Q: Which surface of the target does the binder cover?

A: The binder, a nanobody, lies across a mostly helical face of a Dabb family protein from an uncultured Tateyamaria species, where hydrophobic side chains sit among charged ones. All structures and binding outcomes here come from computation, not experiment.

Q: The target sequence is: MDRVFDGLSILEANPHADVISVRKNTHNDALSDEVDVVVYAEFRDTDALEAYKAHPLYQKSIDIVRPLRDLRVAADITF

The starting nanobody is: QVQLQESGGGLVQPGGSLRLSCIASGRTDDIYLEGWFRQVPGKERTFVSGIDSEDGDTYYVNSVKGRFTISRDRAKNTVYLQMNSLKPEDTAVYYCAAITGVNGGFYWGQGTQVTVSS

Predicted starting complex, target first:
Amino acid sequence: MDRVFDGLSILEANPHADVISVRKNTHNDALSDEVDVVVYAEFRDTDALEAYKAHPLYQKSIDIVRPLRDLRVAADITF
Amino acid sequence: QVQLQESGGGLVQPGGSLRLSCIASGRTDDIYLEGWFRQVPGKERTFVSGIDSEDGDTYYVNSVKGRFTISRDRAKNTVYLQMNSLKPEDTAVYYCAAITGVNGGFYWGQGTQVTVSS
């Protein structure tokens, strides 16, 4: 779990997110208890999101984390 | 197996500079990413800066961009973090990290304390 957190934390240096935060789940809510680490990010537009996914740190983070994780959920919202 | 040894920490006034060094030894041929994390007591260790082992691209979190510079001397197996314009918020234990490409392995140094205070 610490390696998953550390591997995701490098995403905070990805310049294409306006806001990015990597935090451990407190496990206070049973509905999300299977989730250990949350990545929250805000992008100015879809182009920025695509640039974020194309950035080398995105791929490096995936390479570190994929062999260690057994669950990944993503949701994109607008506001 | 990779062993990492940091040096260069210390006490400095706000606005000051420090240079951290990290010497790597052992099996260093499969290192994927090298860099620095930092940890404040009671909080999680967070990424600061990294350098790609193949192409030398550098990465910085926003809070240090423009103030910190990571570099590497391949001949000495040493990674440096030049820290300028230091702020009290930079106070932390700084850990050198090496990440191997095989199974995402992390190797850590023992940490070096950086304290920024008047």

How do they meet?

A: Numbering runs sequentially along each chain, not by an antibody scheme. The binder's framework covers target Phe5, Asp6, Ser9, Ile10 and Ala13, while its CDR loops reach Arg3 and the stretch from His55 to Ile64. Each step mutates the parent, the best binder so far.

Q: The first step is D52N+Y59L+F106Y. What happens?

A: In CDR2, Asp52 forms a salt bridge with target Lys60, and Tyr59 packs against target His55, Leu57 and Lys60. Phe106 in CDR3 touches the target's Arg3, Asp6 and Ile64. Predicted affinity falls sharply. No reliable pose emerges, and the blame cannot be divided among the mutations.

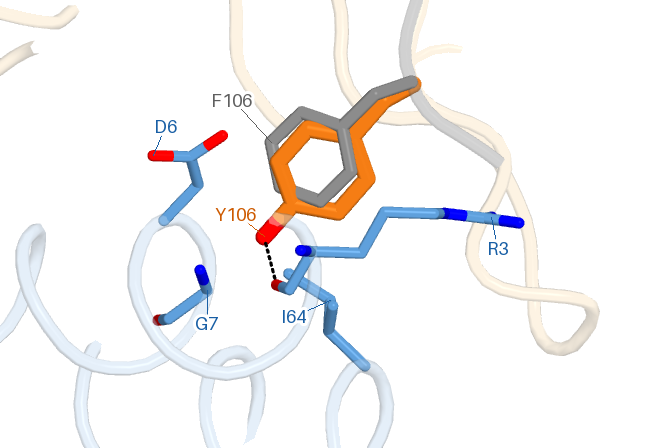
F106Y beside target Arg3, Asp6, Gly7 and Ile64, with the old side chain gray, the new one orange and target residues blue. These views use one predicted model apiece and draw its polar contacts as dashes; the text goes by what most predictions agree on, which may be fewer bonds.

Q: What about Y59E?

A: This replaces the ring resting on target His55, Leu57 and Lys60. Again predicted affinity falls steeply, with no trustworthy pose. A charged carboxylate is probably a poor cover for this partly hydrophobic patch, even with a lysine nearby.

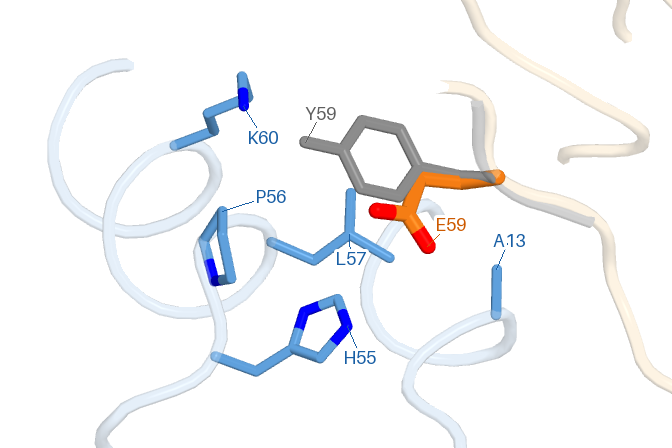
Y59E with target Ala13, His55, Pro56, Leu57 and Lys60.

Q: And F106G?

A: Phe106 spans target Arg3, Asp6 and Ile64, and without it predicted affinity falls. Glycine makes no lasting contact, suggesting that the ring supplies useful packing.

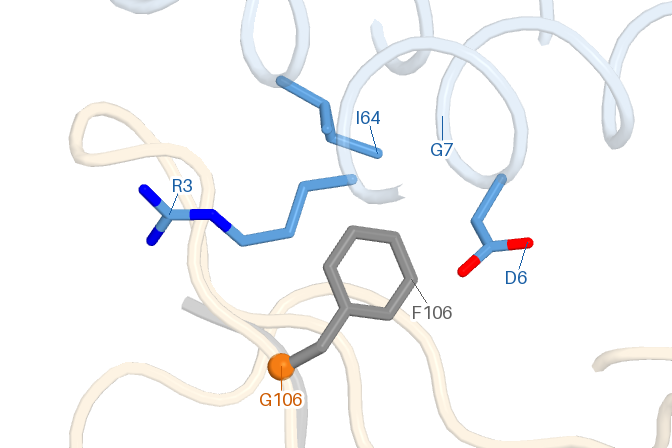
F106G with target Arg3, Asp6, Gly7 and Ile64.

Q: What does Y32A do?

A: Tyr32 in CDR1 lies against target Lys60 and Asp63, hydrogen bonding to the latter. Predicted affinity rises, making this the parent. Alanine only grazes Lys60, but the binder's Phe47 gains a backbone hydrogen bond to target Ser9. Perhaps removing the bulky ring lets the nanobody settle better.

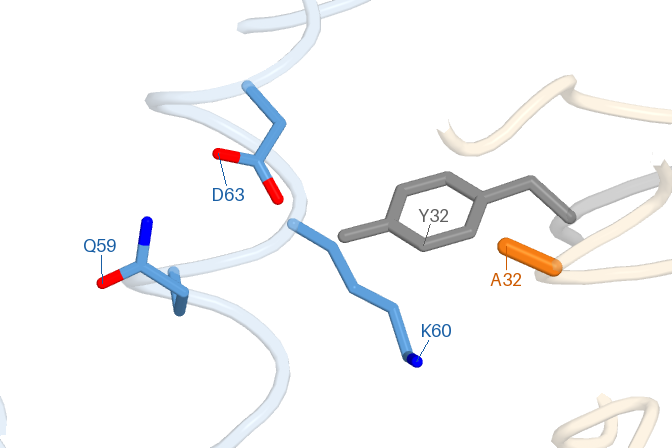
Y32A with target Gln59, Lys60 and Asp63.

Q: How does T28I fare?

A: Thr28 in CDR1 has no stable contact with the target. Predicted affinity holds level, so the parent stays. Isoleucine finds no partner either.

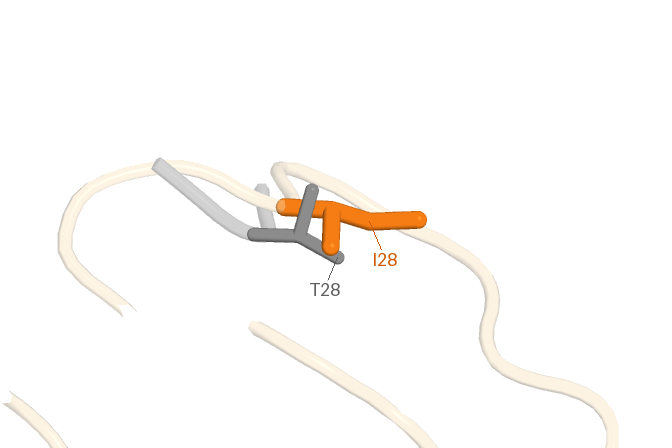
T28I, with no target residue near enough to draw.

Q: What comes of D52Y+I99Q+G104H?

A: Asp52 pairs with target Lys60. In CDR3, Ile99 packs against target Ile64, and Gly104 skims target Asp63 and Ile64. The result is a large fall in predicted affinity and no dependable pose. Losing the salt bridge or putting a polar group against Ile64 could be responsible, but neither is isolated.

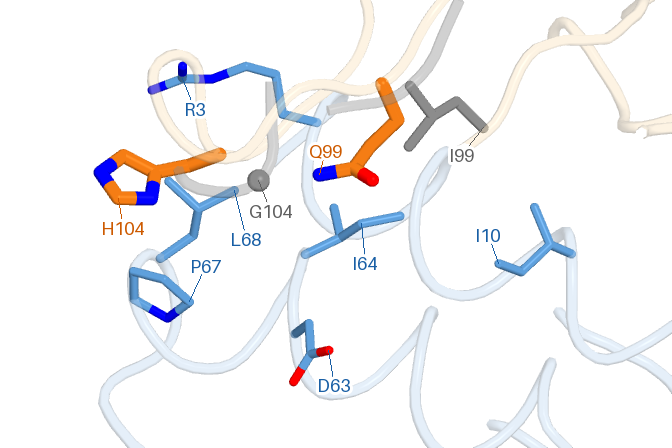
G104H and I99Q with target Arg3, Ile10, Asp63, Ile64, Pro67 and Leu68.

Q: What about L33E?

A: Leu33 in CDR1 rests against target Lys60. Predicted affinity falls. Glutamate does form a salt bridge with that lysine, but the binder's Phe106 loses its packing on target Arg3. The ion pair may not repay the cost of stripping water from a charge here.

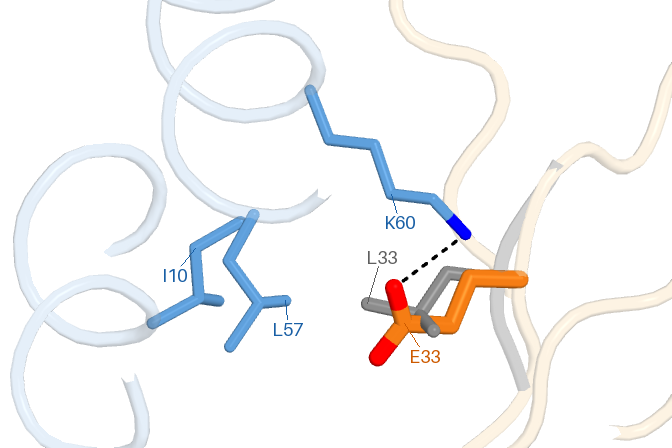
L33E with target Ile10, Leu57 and Lys60.

Q: And D30L+L33F+S53L?

A: Of these binder residues, only Leu33 steadily touches the target, at Lys60. Here too, predicted affinity falls. Phe33 reaches target Leu57 as well as Lys60, the new leucines engage nothing, and the binder's Phe47 loses its hydrogen bond to target Ser9. The larger ring may shift the binder, though the other mutations could contribute.

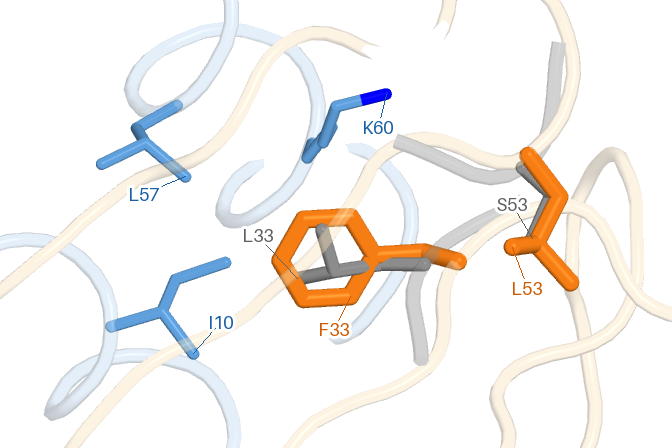
L33F and S53L with target Ile10, Leu57 and Lys60.

Q: What follows from A32D+G105N?

A: Ala32 just brushes target Lys60, and Gly105 in CDR3 does the same to target Arg3. Predicted affinity rises, and both mutations enter the parent. Asp32 forms a salt bridge with Lys60, while Asn105 hydrogen bonds to Arg3. Each offers a basic side chain an oxygen partner, a plausible benefit, but their shares are unknown.

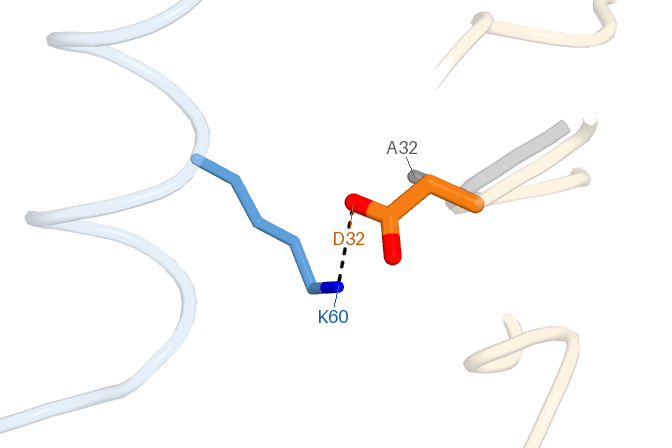
A32D with target Lys60.

Q: What does E34M+V102R do?

A: Neither Glu34 in CDR1 nor Val102 in CDR3 holds a contact with the target. There is no real change in predicted affinity, and the parent stands. The replacements also stay unengaged, which probably explains why the altered charge matters so little.

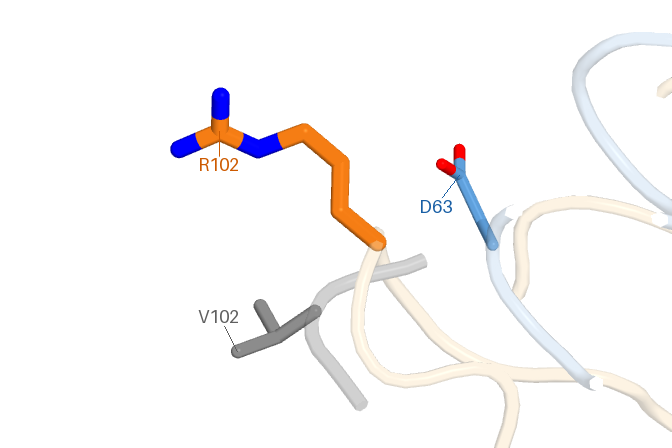
V102R with target Asp63.

Q: How about Y59F+G101S+G104W?

A: In this parent, Tyr59 covers target His55 and Leu57, Gly101 has no regular partner, and the Gly104 backbone hydrogen bonds to target Arg3. Predicted affinity is about the same, so nothing is kept. Phe59 preserves the packing, suggesting the hydroxyl is dispensable, and Ser101 stays free. Trp104 keeps the backbone bond and adds packing against target Asp63 and Ile64, for no evident net gain.

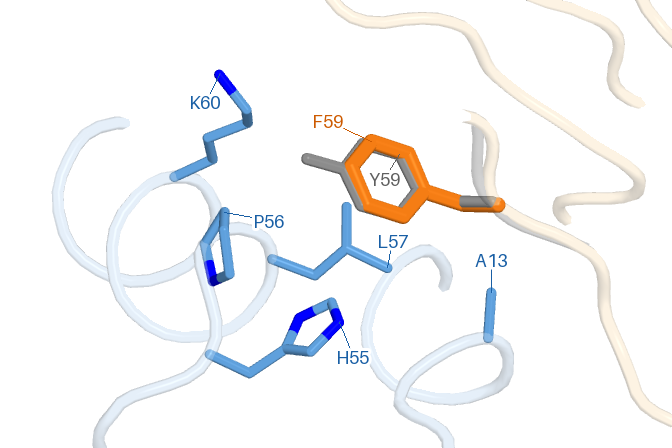
Y59F with target Ala13, His55, Pro56, Leu57 and Lys60.

Q: And Y59F+I99L+G104W?

A: Tyr59 and Gly104 start with those same contacts, and Ile99 touches target Ile64. This combination makes predicted affinity rise and becomes the parent. Leu99 reaches both Lys60 and Ile64 on the target, Phe59 stays on His55 and Leu57, and Trp104 covers Asp63 and Ile64. Target Arg3 loses its backbone bonds from binder positions 103 and 104 and its packing with Phe106. Comparison with the previous step hints that leucine's shape fits better, though position 101 also differs.

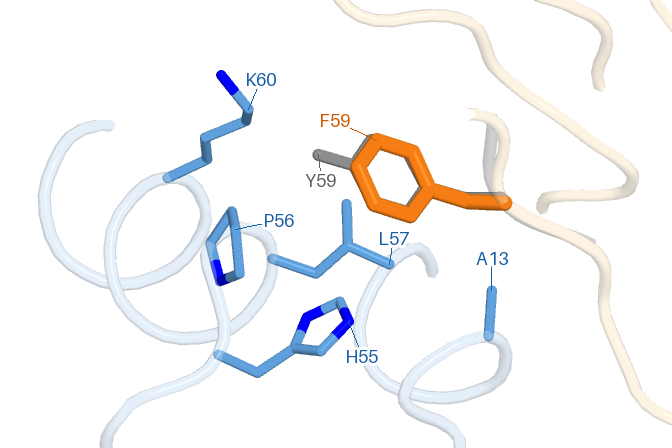
Y59F with target Ala13, His55, Pro56, Leu57 and Lys60.

Q: What about V102S?

A: Val102 makes no persistent target contact. Predicted affinity hardly moves, and the parent is retained. Serine is equally unengaged, so this position seems to lie outside the interface.

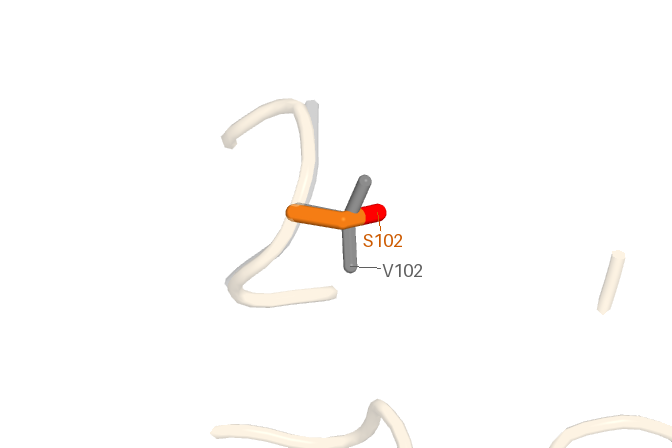
V102S, with no target residue close enough to show.

Q: What happens with D32S+F59L+L99F?

A: Asp32 pairs with target Lys60, Phe59 lies on target His55 and Leu57, and Leu99 contacts target Lys60 and Ile64. Predicted affinity falls a long way, leaving no credible pose. A lost charge, a lost ring or crowding at position 99 could each contribute.

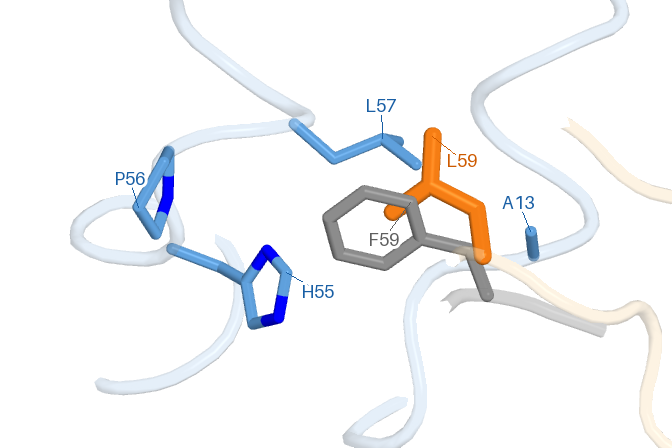
F59L with target Ala13, His55, Pro56 and Leu57.

Q: And L33Y+N103D+N105E?

A: Leu33 leans on target Lys60, Asn103 has no steady partner, and Asn105 hydrogen bonds to target Arg3. The fall in predicted affinity is large. Tyr33 packs against target Leu57 and Lys60, Asp103 grazes Arg3, Glu105 forms a salt bridge with it, and Phe106 gains target Gly7. However, the framework loses Thr46's packing on target Phe5 and Phe47's bond to target Ser9. That bond also vanishes with Phe33, so a ring here may displace the framework, although neither step isolates it.

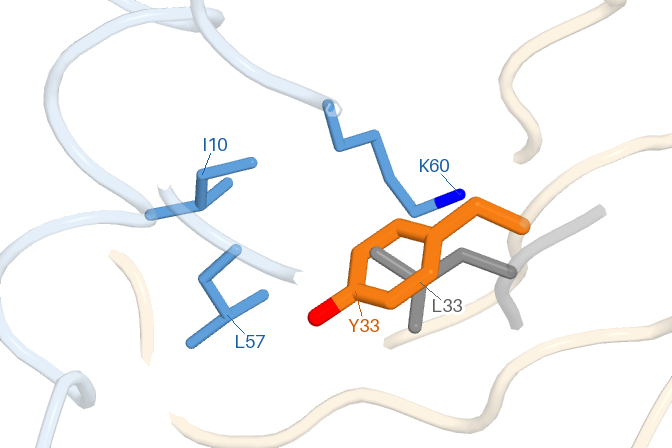
L33Y with target Ile10, Leu57 and Lys60.

Q: What does G101S do alone?

A: Gly101 has no consistent target contact. Predicted affinity is essentially unchanged and the parent stays, with serine likewise making no contact. This variant differs from Y59F+G101S+G104W only by I99L, strengthening the case for leucine.

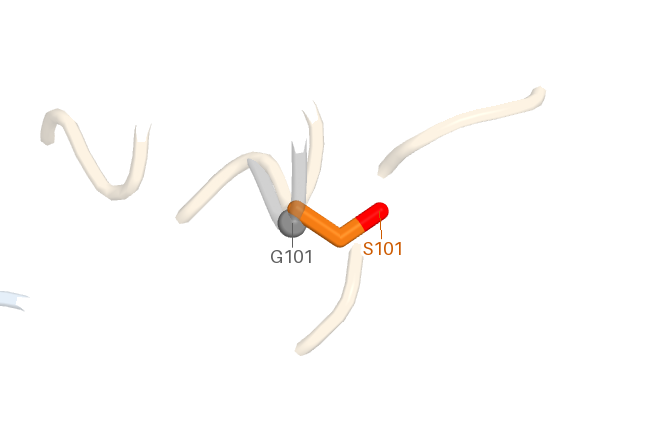
G101S, with no target residue within drawing range.

Q: How does D32Q+N105Y+F106T fare?

A: Asp32 bridges to target Lys60, Asn105 bonds to target Arg3, and Phe106 packs against target Asp6 and Ile64. Predicted affinity falls heavily, and no convincing pose remains. Losing the ring fits the F106G result, but both polar contacts are altered too.

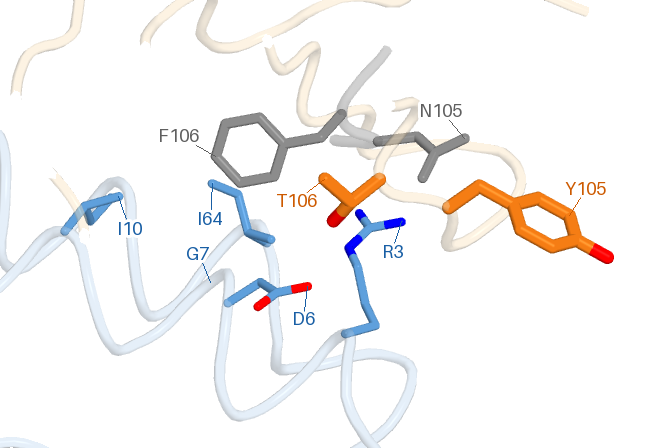
F106T and N105Y with target Arg3, Asp6, Gly7, Ile10 and Ile64.

Q: Which design is best overall?

A: The one carrying Y32D+Y59F+I99L+G104W+G105N relative to the start. Its predicted affinity is far higher, and its interface is modelled with confidence.

Its sequence is: QVQLQESGGGLVQPGGSLRLSCIASGRTDDIDLEGWFRQVPGKERTFVSGIDSEDGDTFYVNSVKGRFTISRDRAKNTVYLQMNSLKPEDTAVYYCAALTGVNWNFYWGQGTQVTVSS

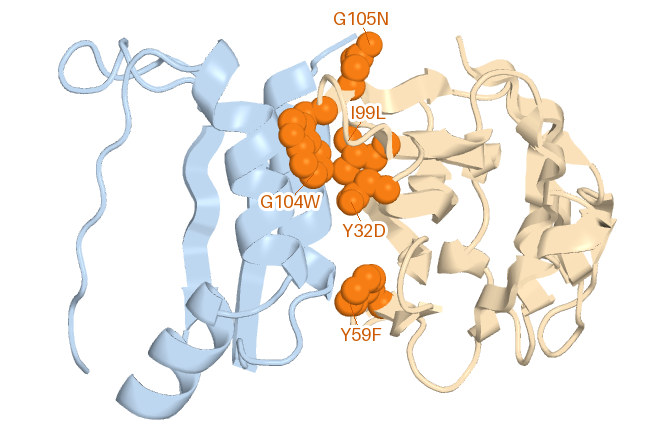
The final complex, with the target pale blue, the binder pale orange and side chains that differ from the start as orange spheres.

Q: What does this target want from a binder?

A: The predictions favor acidic partners for target Lys60 at binder positions 32 and 52, with leucine beside them at 33. They favor an aromatic ring at 59 over target His55 and Leu57, and hydrophobic cover for target Ile64 from Leu99 and Phe106, with Trp104 accommodated. Asn105 offers target Arg3 a neutral hydrogen bond. Several of these preferences rest on combined mutations.

The framework supplies the rest, though no step mutates it. Its Arg45 and Glu44 pair with target Asp6 and Lys24, Phe37 and Trp108 pack against Asp6, and Phe47 and Val61 cover the helix from Ser9 to Ala13.

The predictions argue against tyrosine at binder position 32, glutamate at 33 or 59, removing the ring at 106, and probably aromatics at 33. Changes at 28, 34, 101 and 102 do little, and an added salt bridge or extra packing is no guarantee of higher predicted affinity.